Variants of a minibinder against Francisella tularensis ribonuclease E/G

The starting design was a 71-residue minibinder that laid two helices and an N-terminal loop against strands and loops of ribonuclease E/G from Francisella tularensis. All structures and outcomes described here were computed, and none was measured.

Target sequence: HLSVSSRFLVFLPDLDQIVVSLKITNEQEKQRLLESIKKITQSENPRGYILRTAAEGSSYEELENDIKFLNNLWQDILDIS

Starting design: QNPGGPVSVDDLVNLGVGAFLTIRRTASDAEAARRAMDIAEALIHEFGLSRAEAREARRRIRKSIRELINQ

Modelled complex:
Amino acid sequence: HLSVSSRFLVFLPDLDQIVVSLKITNEQEKQRLLESIKKITQSENPRGYILRTAAEGSSYEELENDIKFLNNLWQDILDIS
Amino acid sequence: QNPGGPVSVDDLVNLGVGAFLTIRRTASDAEAARRAMDIAEALIHEFGLSRAEAREARRRIRKSIRELINQ
């Protein structure tokens, strides 16, 4: 059940979908965030990410930087195990 | 410390209840509740909540989920 986290996201490797904070209620904003993650990960069905409240209003570049950061952290964890 | 990581009970509750709402779109309420609590446990561990904070977060998440199911 290991995880890694950033300002906008939590990555849970066993999660089979994307989850969104209760506080992000705007449906258009949820869609924007989800589409951004699809583009960044190059996946039609990205999974394992939790969108934290602070992700509302984030830029594409901010999300991209967070995902890259999380990927690097997760790889570091895998390398020492 | 985690600069992007909230540590408050409120933040944990928002993520846990958010997980329930997200999962229930494609799963039963029972399954969504179970998986939301599993996610909450993982988050409690990662963010290092105290025993008292963890108990309060679990209580609030369960209460909110029950209320949402009964709507």

On binder helix 1, N14, L15, V17, A19 and T22 lay along the target's V19 to K23 stretch, with L15 also reaching target I50. On helix 2, R35 paired with target D16, E46 hydrogen-bonded to target S3, and I39, L43 and F47 covered a patch that included target V10, L12 and I50. Mutations refer to the binder, and each design was made from the best one so far, called the parent.

Predicted binding after L43F and H45Q was far weaker. Binder L43 had rested against target V10 and I50, whereas H45 had only grazed target H1. The variant could not be placed reliably. A phenyl ring may have crowded the strand surface, although the two mutations were not separated.

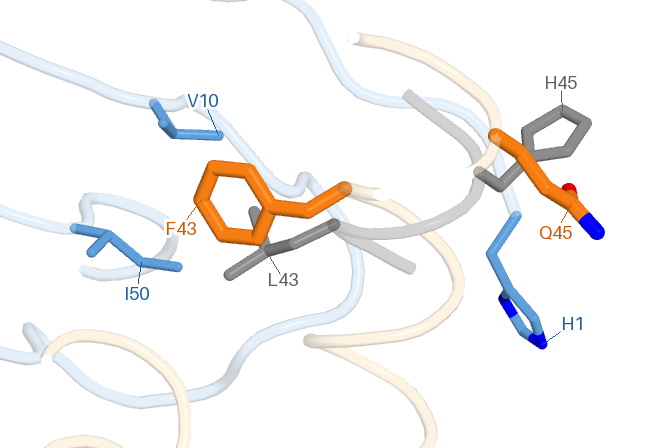
L43F and H45Q beside target H1, V10 and I50, with old side chains in gray, new ones in orange and target residues in blue. Here and below, any dashes link polar atoms that lie close in one sampled model; the discussion ignores those that don't recur across predictions.

Scoring of the N14D model placed it far above the parent. Aspartate kept the backbone hydrogen bond to target L22 and the packing against target K23, and added a salt bridge to that lysine, a likely source of the gain. Binder E46 also gained contacts with target V4 and the S5 backbone. N14D was carried forward.

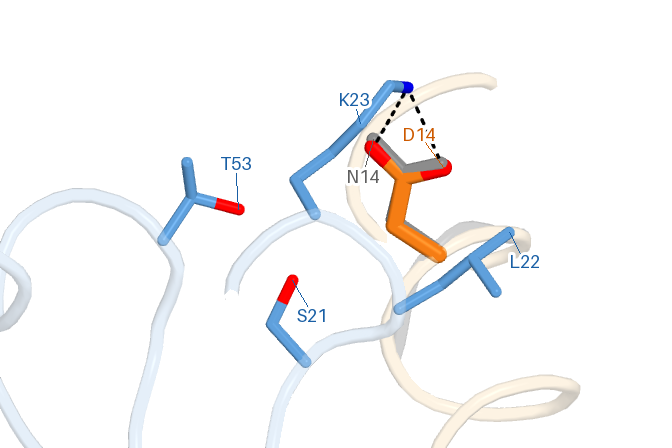
N14D beside target S21, L22, K23 and T53.

I23L made for a worse predicted binder. Isoleucine had scarcely reached target Q17, while leucine packed against it. This added contact did not explain the decline.

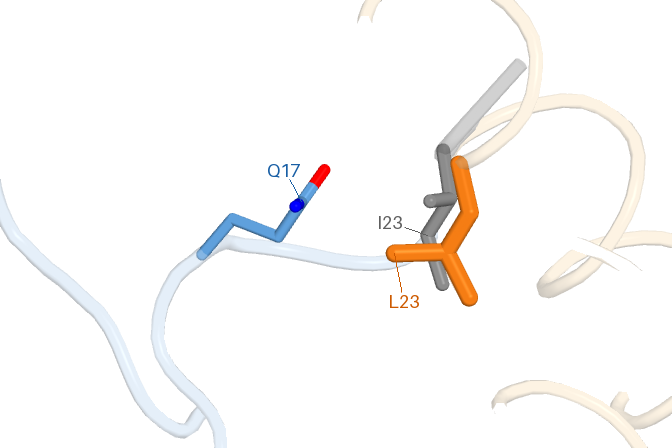
I23L beside target Q17.

Binding after G18M and R25E was expected to be much weaker. Methionine packed against target V19 and L22, which glycine had only skirted, but binder D14 lost its backbone hydrogen bond to target L22. R25E removed a salt bridge to target E27, along with a like-charge approach to target K30. New bonds from binder D11 to target K23 and binder T22 to target Q17 apparently did not compensate, and either mutation could have been responsible.

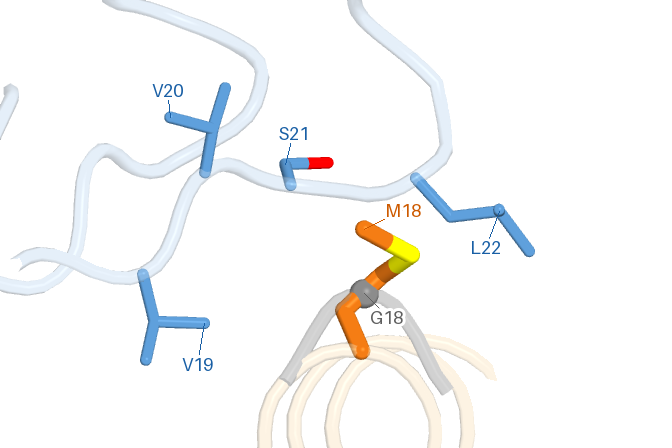
G18M beside target V19, V20, S21 and L22.

The calculation put F47Y far below the parent. Phenylalanine had lain against target S5, V10 and R52; tyrosine hydrogen-bonded to S5 and packed only there. Binder L43 also came away from target V10 and I50. Accommodating the hydroxyl may have disturbed the hydrophobic patch, outweighing new contacts made by the binder's N-terminal loop.

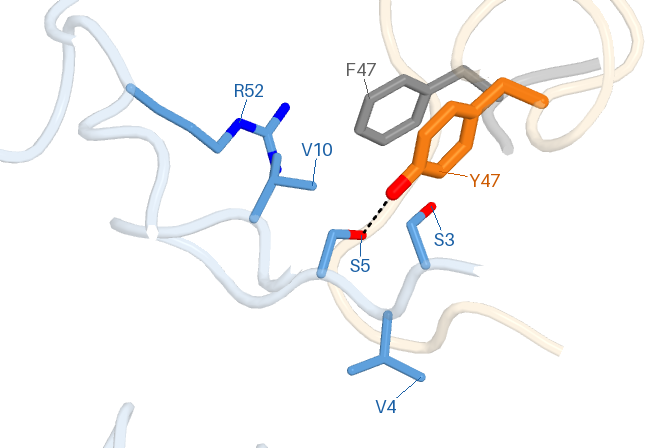
F47Y beside target S5, V10 and R52.

Against the target, E46V gave a much poorer modelled binder. Glutamate had packed along target S3 to S5 and hydrogen-bonded to both serines, including the S5 backbone. Valine, whose short side chain cannot form such bonds, retained only packing against target S3, which probably accounted for the drop.

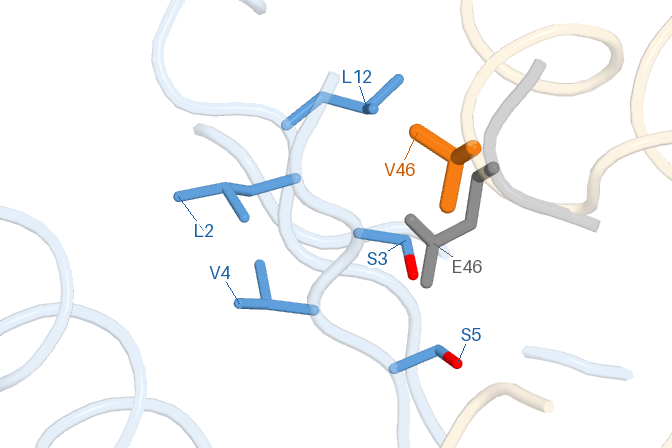
E46V beside target S3, V4 and S5.

Computed binding fell sharply after L43V and E46K, and no dependable bound arrangement emerged. Valine may have been too short to replace leucine against target V10 and I50, and lysine could not accept the hydrogen bonds that glutamate had made with target S3 and S5. Their separate effects were unresolved.

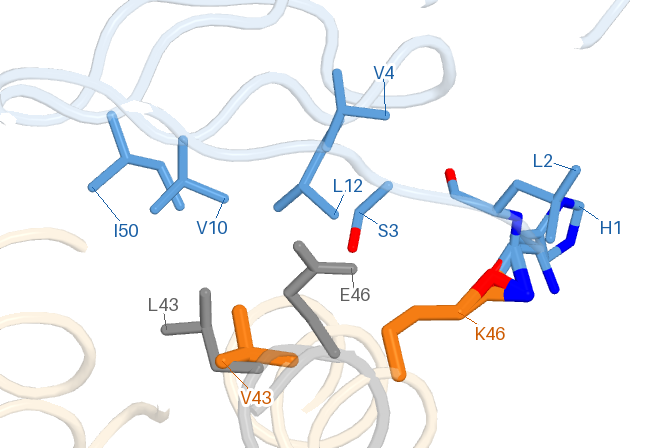
L43V and E46K beside target S3, V4, V10 and I50.

L43M alone ranked far below the parent in the prediction. Although methionine is hydrophobic and close to leucine in size, the model found no convincing placement for the variant. Together with the phenylalanine and valine designs, this suggested that target V10 and I50 favored leucine's particular branched shape.

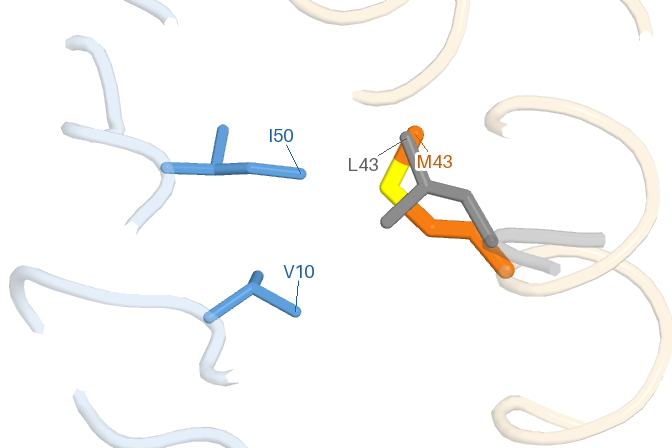
L43M beside target V10 and I50.

E46I yielded a far worse predicted binder. Like valine, isoleucine touched target S3 but gave up glutamate's hydrogen bonds, and binder F47 lost contact with target R52. The larger nonpolar side chain brought no rescue, supporting a need for polar contacts here.

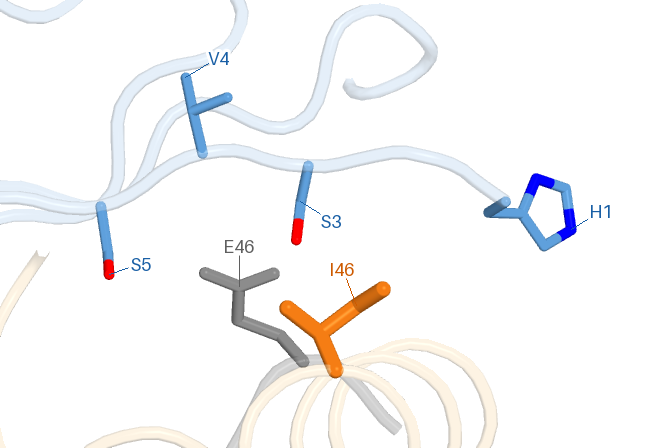
E46I beside target H1, S3, V4 and S5.

Modelled binding after T22M was weaker. Threonine had sat against target V19, whereas methionine only brushed target Q17, I18 and V20. Binder A42 gained contact with target H1, but the compact threonine seemed better matched to the strand.

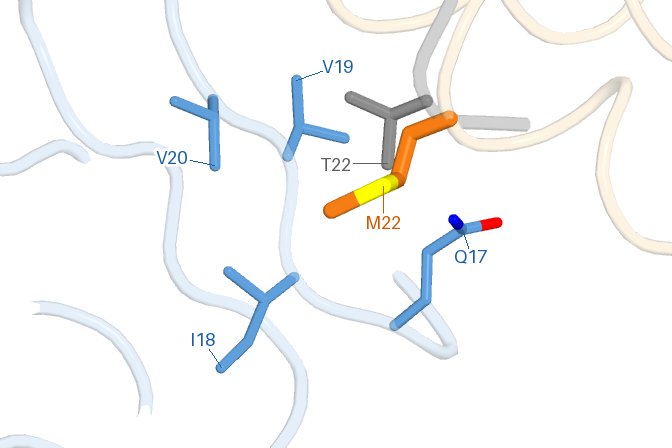
T22M beside target Q17, I18, V19 and V20.

Computed scoring left I39M far beneath the parent. The side chain moved from target L12 and L15 to target V19 and I50. Meanwhile binder T22 lost target V19, and binder E46 lost target V4 and the S5 backbone. The longer, flexible methionine may have gained its new partners at the expense of these contacts.

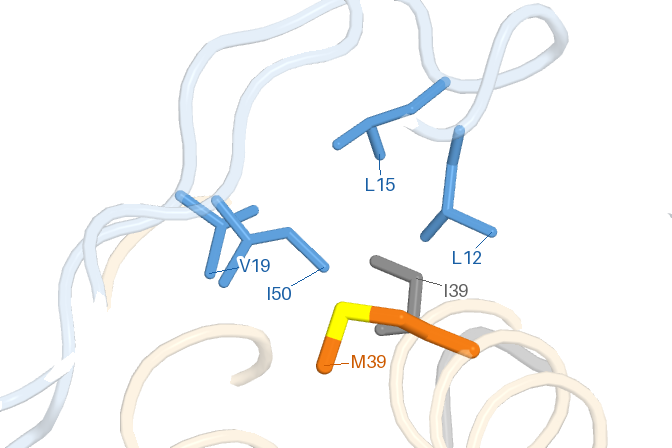
I39M beside target L12, L15, V19 and I50.

D11E made for a better binder in the model. Aspartate had held no lasting contact, while glutamate formed a salt bridge with target R52. The extra methylene presumably brought the same charge within reach of the arginine, outweighing the loss of packing between binder I39 and target L15. D11E joined N14D in the parent.

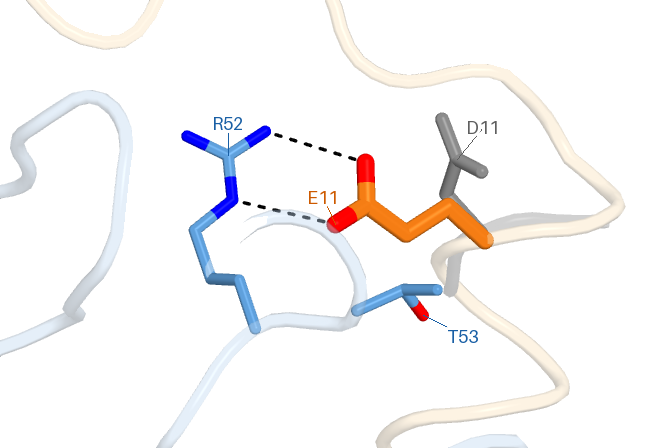
D11E beside target R52 and T53.

Binding after P3M and E11W was predicted to be far weaker, and the variant's position on the target became uncertain. Binder P3 had leaned on target F69, and E11 had paired with target R52. Losing the charge, adding a bulky ring or loosening the loop by removing proline could each have contributed.

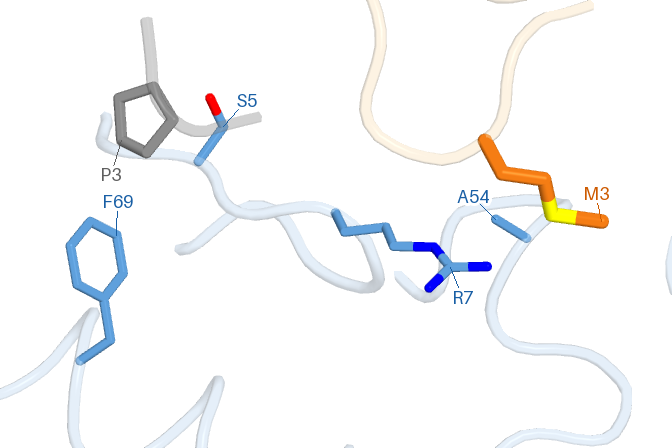
P3M laid onto the parent's pose, beside target S5, R7, A54 and F69.

The model ranked V17D with T22M far below the parent and could not dock it with confidence. Binder V17 had contacted target L22, and T22 had contacted target V19. T22M had already been unfavorable in an earlier parent, and placing a carboxylate against a leucine probably added to the cost.

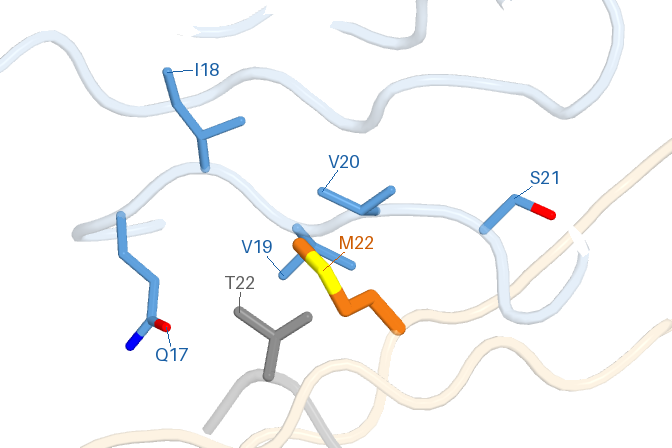
T22M laid onto the parent's pose, beside target Q17, I18, V19 and V20.

L15I with A19P produced a much worse predicted binder. Isoleucine kept the contact with target S21 and added target I50, and proline, like alanine, met target V19. However, binder D14 lost its backbone hydrogen bond to target L22. Proline lacks an amide hydrogen and may have distorted helix 1, though its effect was not isolated.

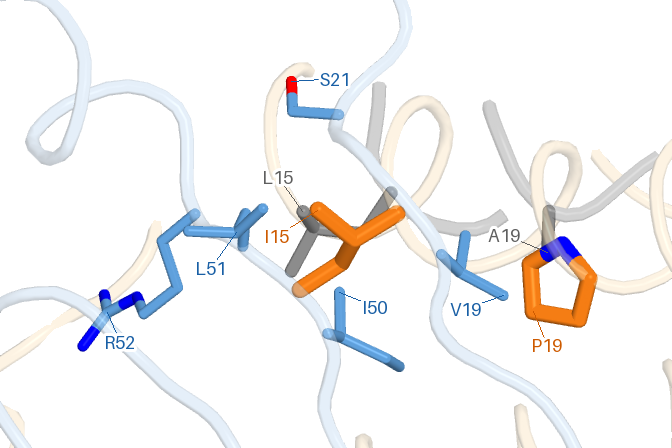
L15I and A19P beside target V19, S21 and I50.

Computed binding after G18A and A42S was far stronger. Both positions had made only glancing contacts; now A18 packed against target L22, and S42 hydrogen-bonded to the backbone of target H1. Binder D14 gave up its contacts with target K23 and its backbone-to-backbone bond, instead bonding through its side chain to target S21 and the L22 backbone. Both small additions plausibly improved the fit, but neither could be credited alone. Both were kept.

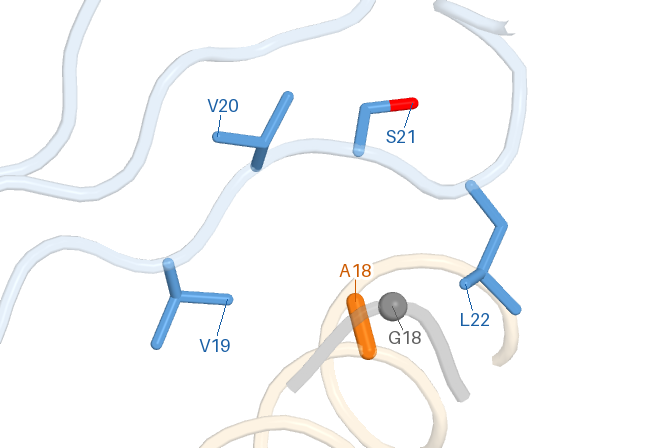
G18A beside target V19, V20, S21 and L22.

The best design overall carried D11E, N14D, G18A and A42S. It ranked far above the start and had a confidently predicted interface.

Final design: QNPGGPVSVDELVDLGVAAFLTIRRTASDAEAARRAMDIAESLIHEFGLSRAEAREARRRIRKSIRELINQ

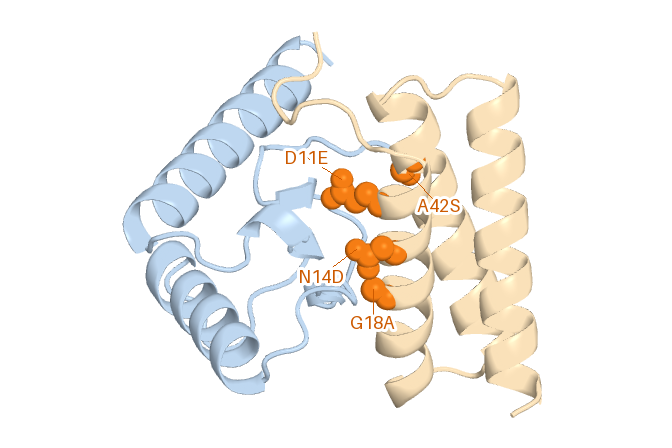
The final complex, with the target in pale blue, the binder in pale orange and the side chains that differ from the start as orange spheres.

For this target, the predictions favored a closely fitted hydrophobic center. On binder helix 2 this meant isoleucine at 39 against target L12, leucine at 43 against target V10 and phenylalanine at 47 beside target S5. On helix 1 it meant nonpolar L15 and V17, with compact A18, A19 and T22, along target V19 to L22. Around this center they favored polar side chains of suitable reach: glutamate at 11 for target R52, aspartate at 14 for the target's S21 to K23 loop, and glutamate at 46 for target S3 and S5. Serine at 42 was favored together with alanine at 18, while binder R35 paired with target D16 but was never varied. The predictions argued against nonpolar replacements at 46, methionine at 22, 39 or 43, leucine at 23 and tyrosine at 47. With less certainty, because these came in paired mutations, they also disfavored bulk at 11 or 18, negative charge at 17 or 25, and proline within helix 1.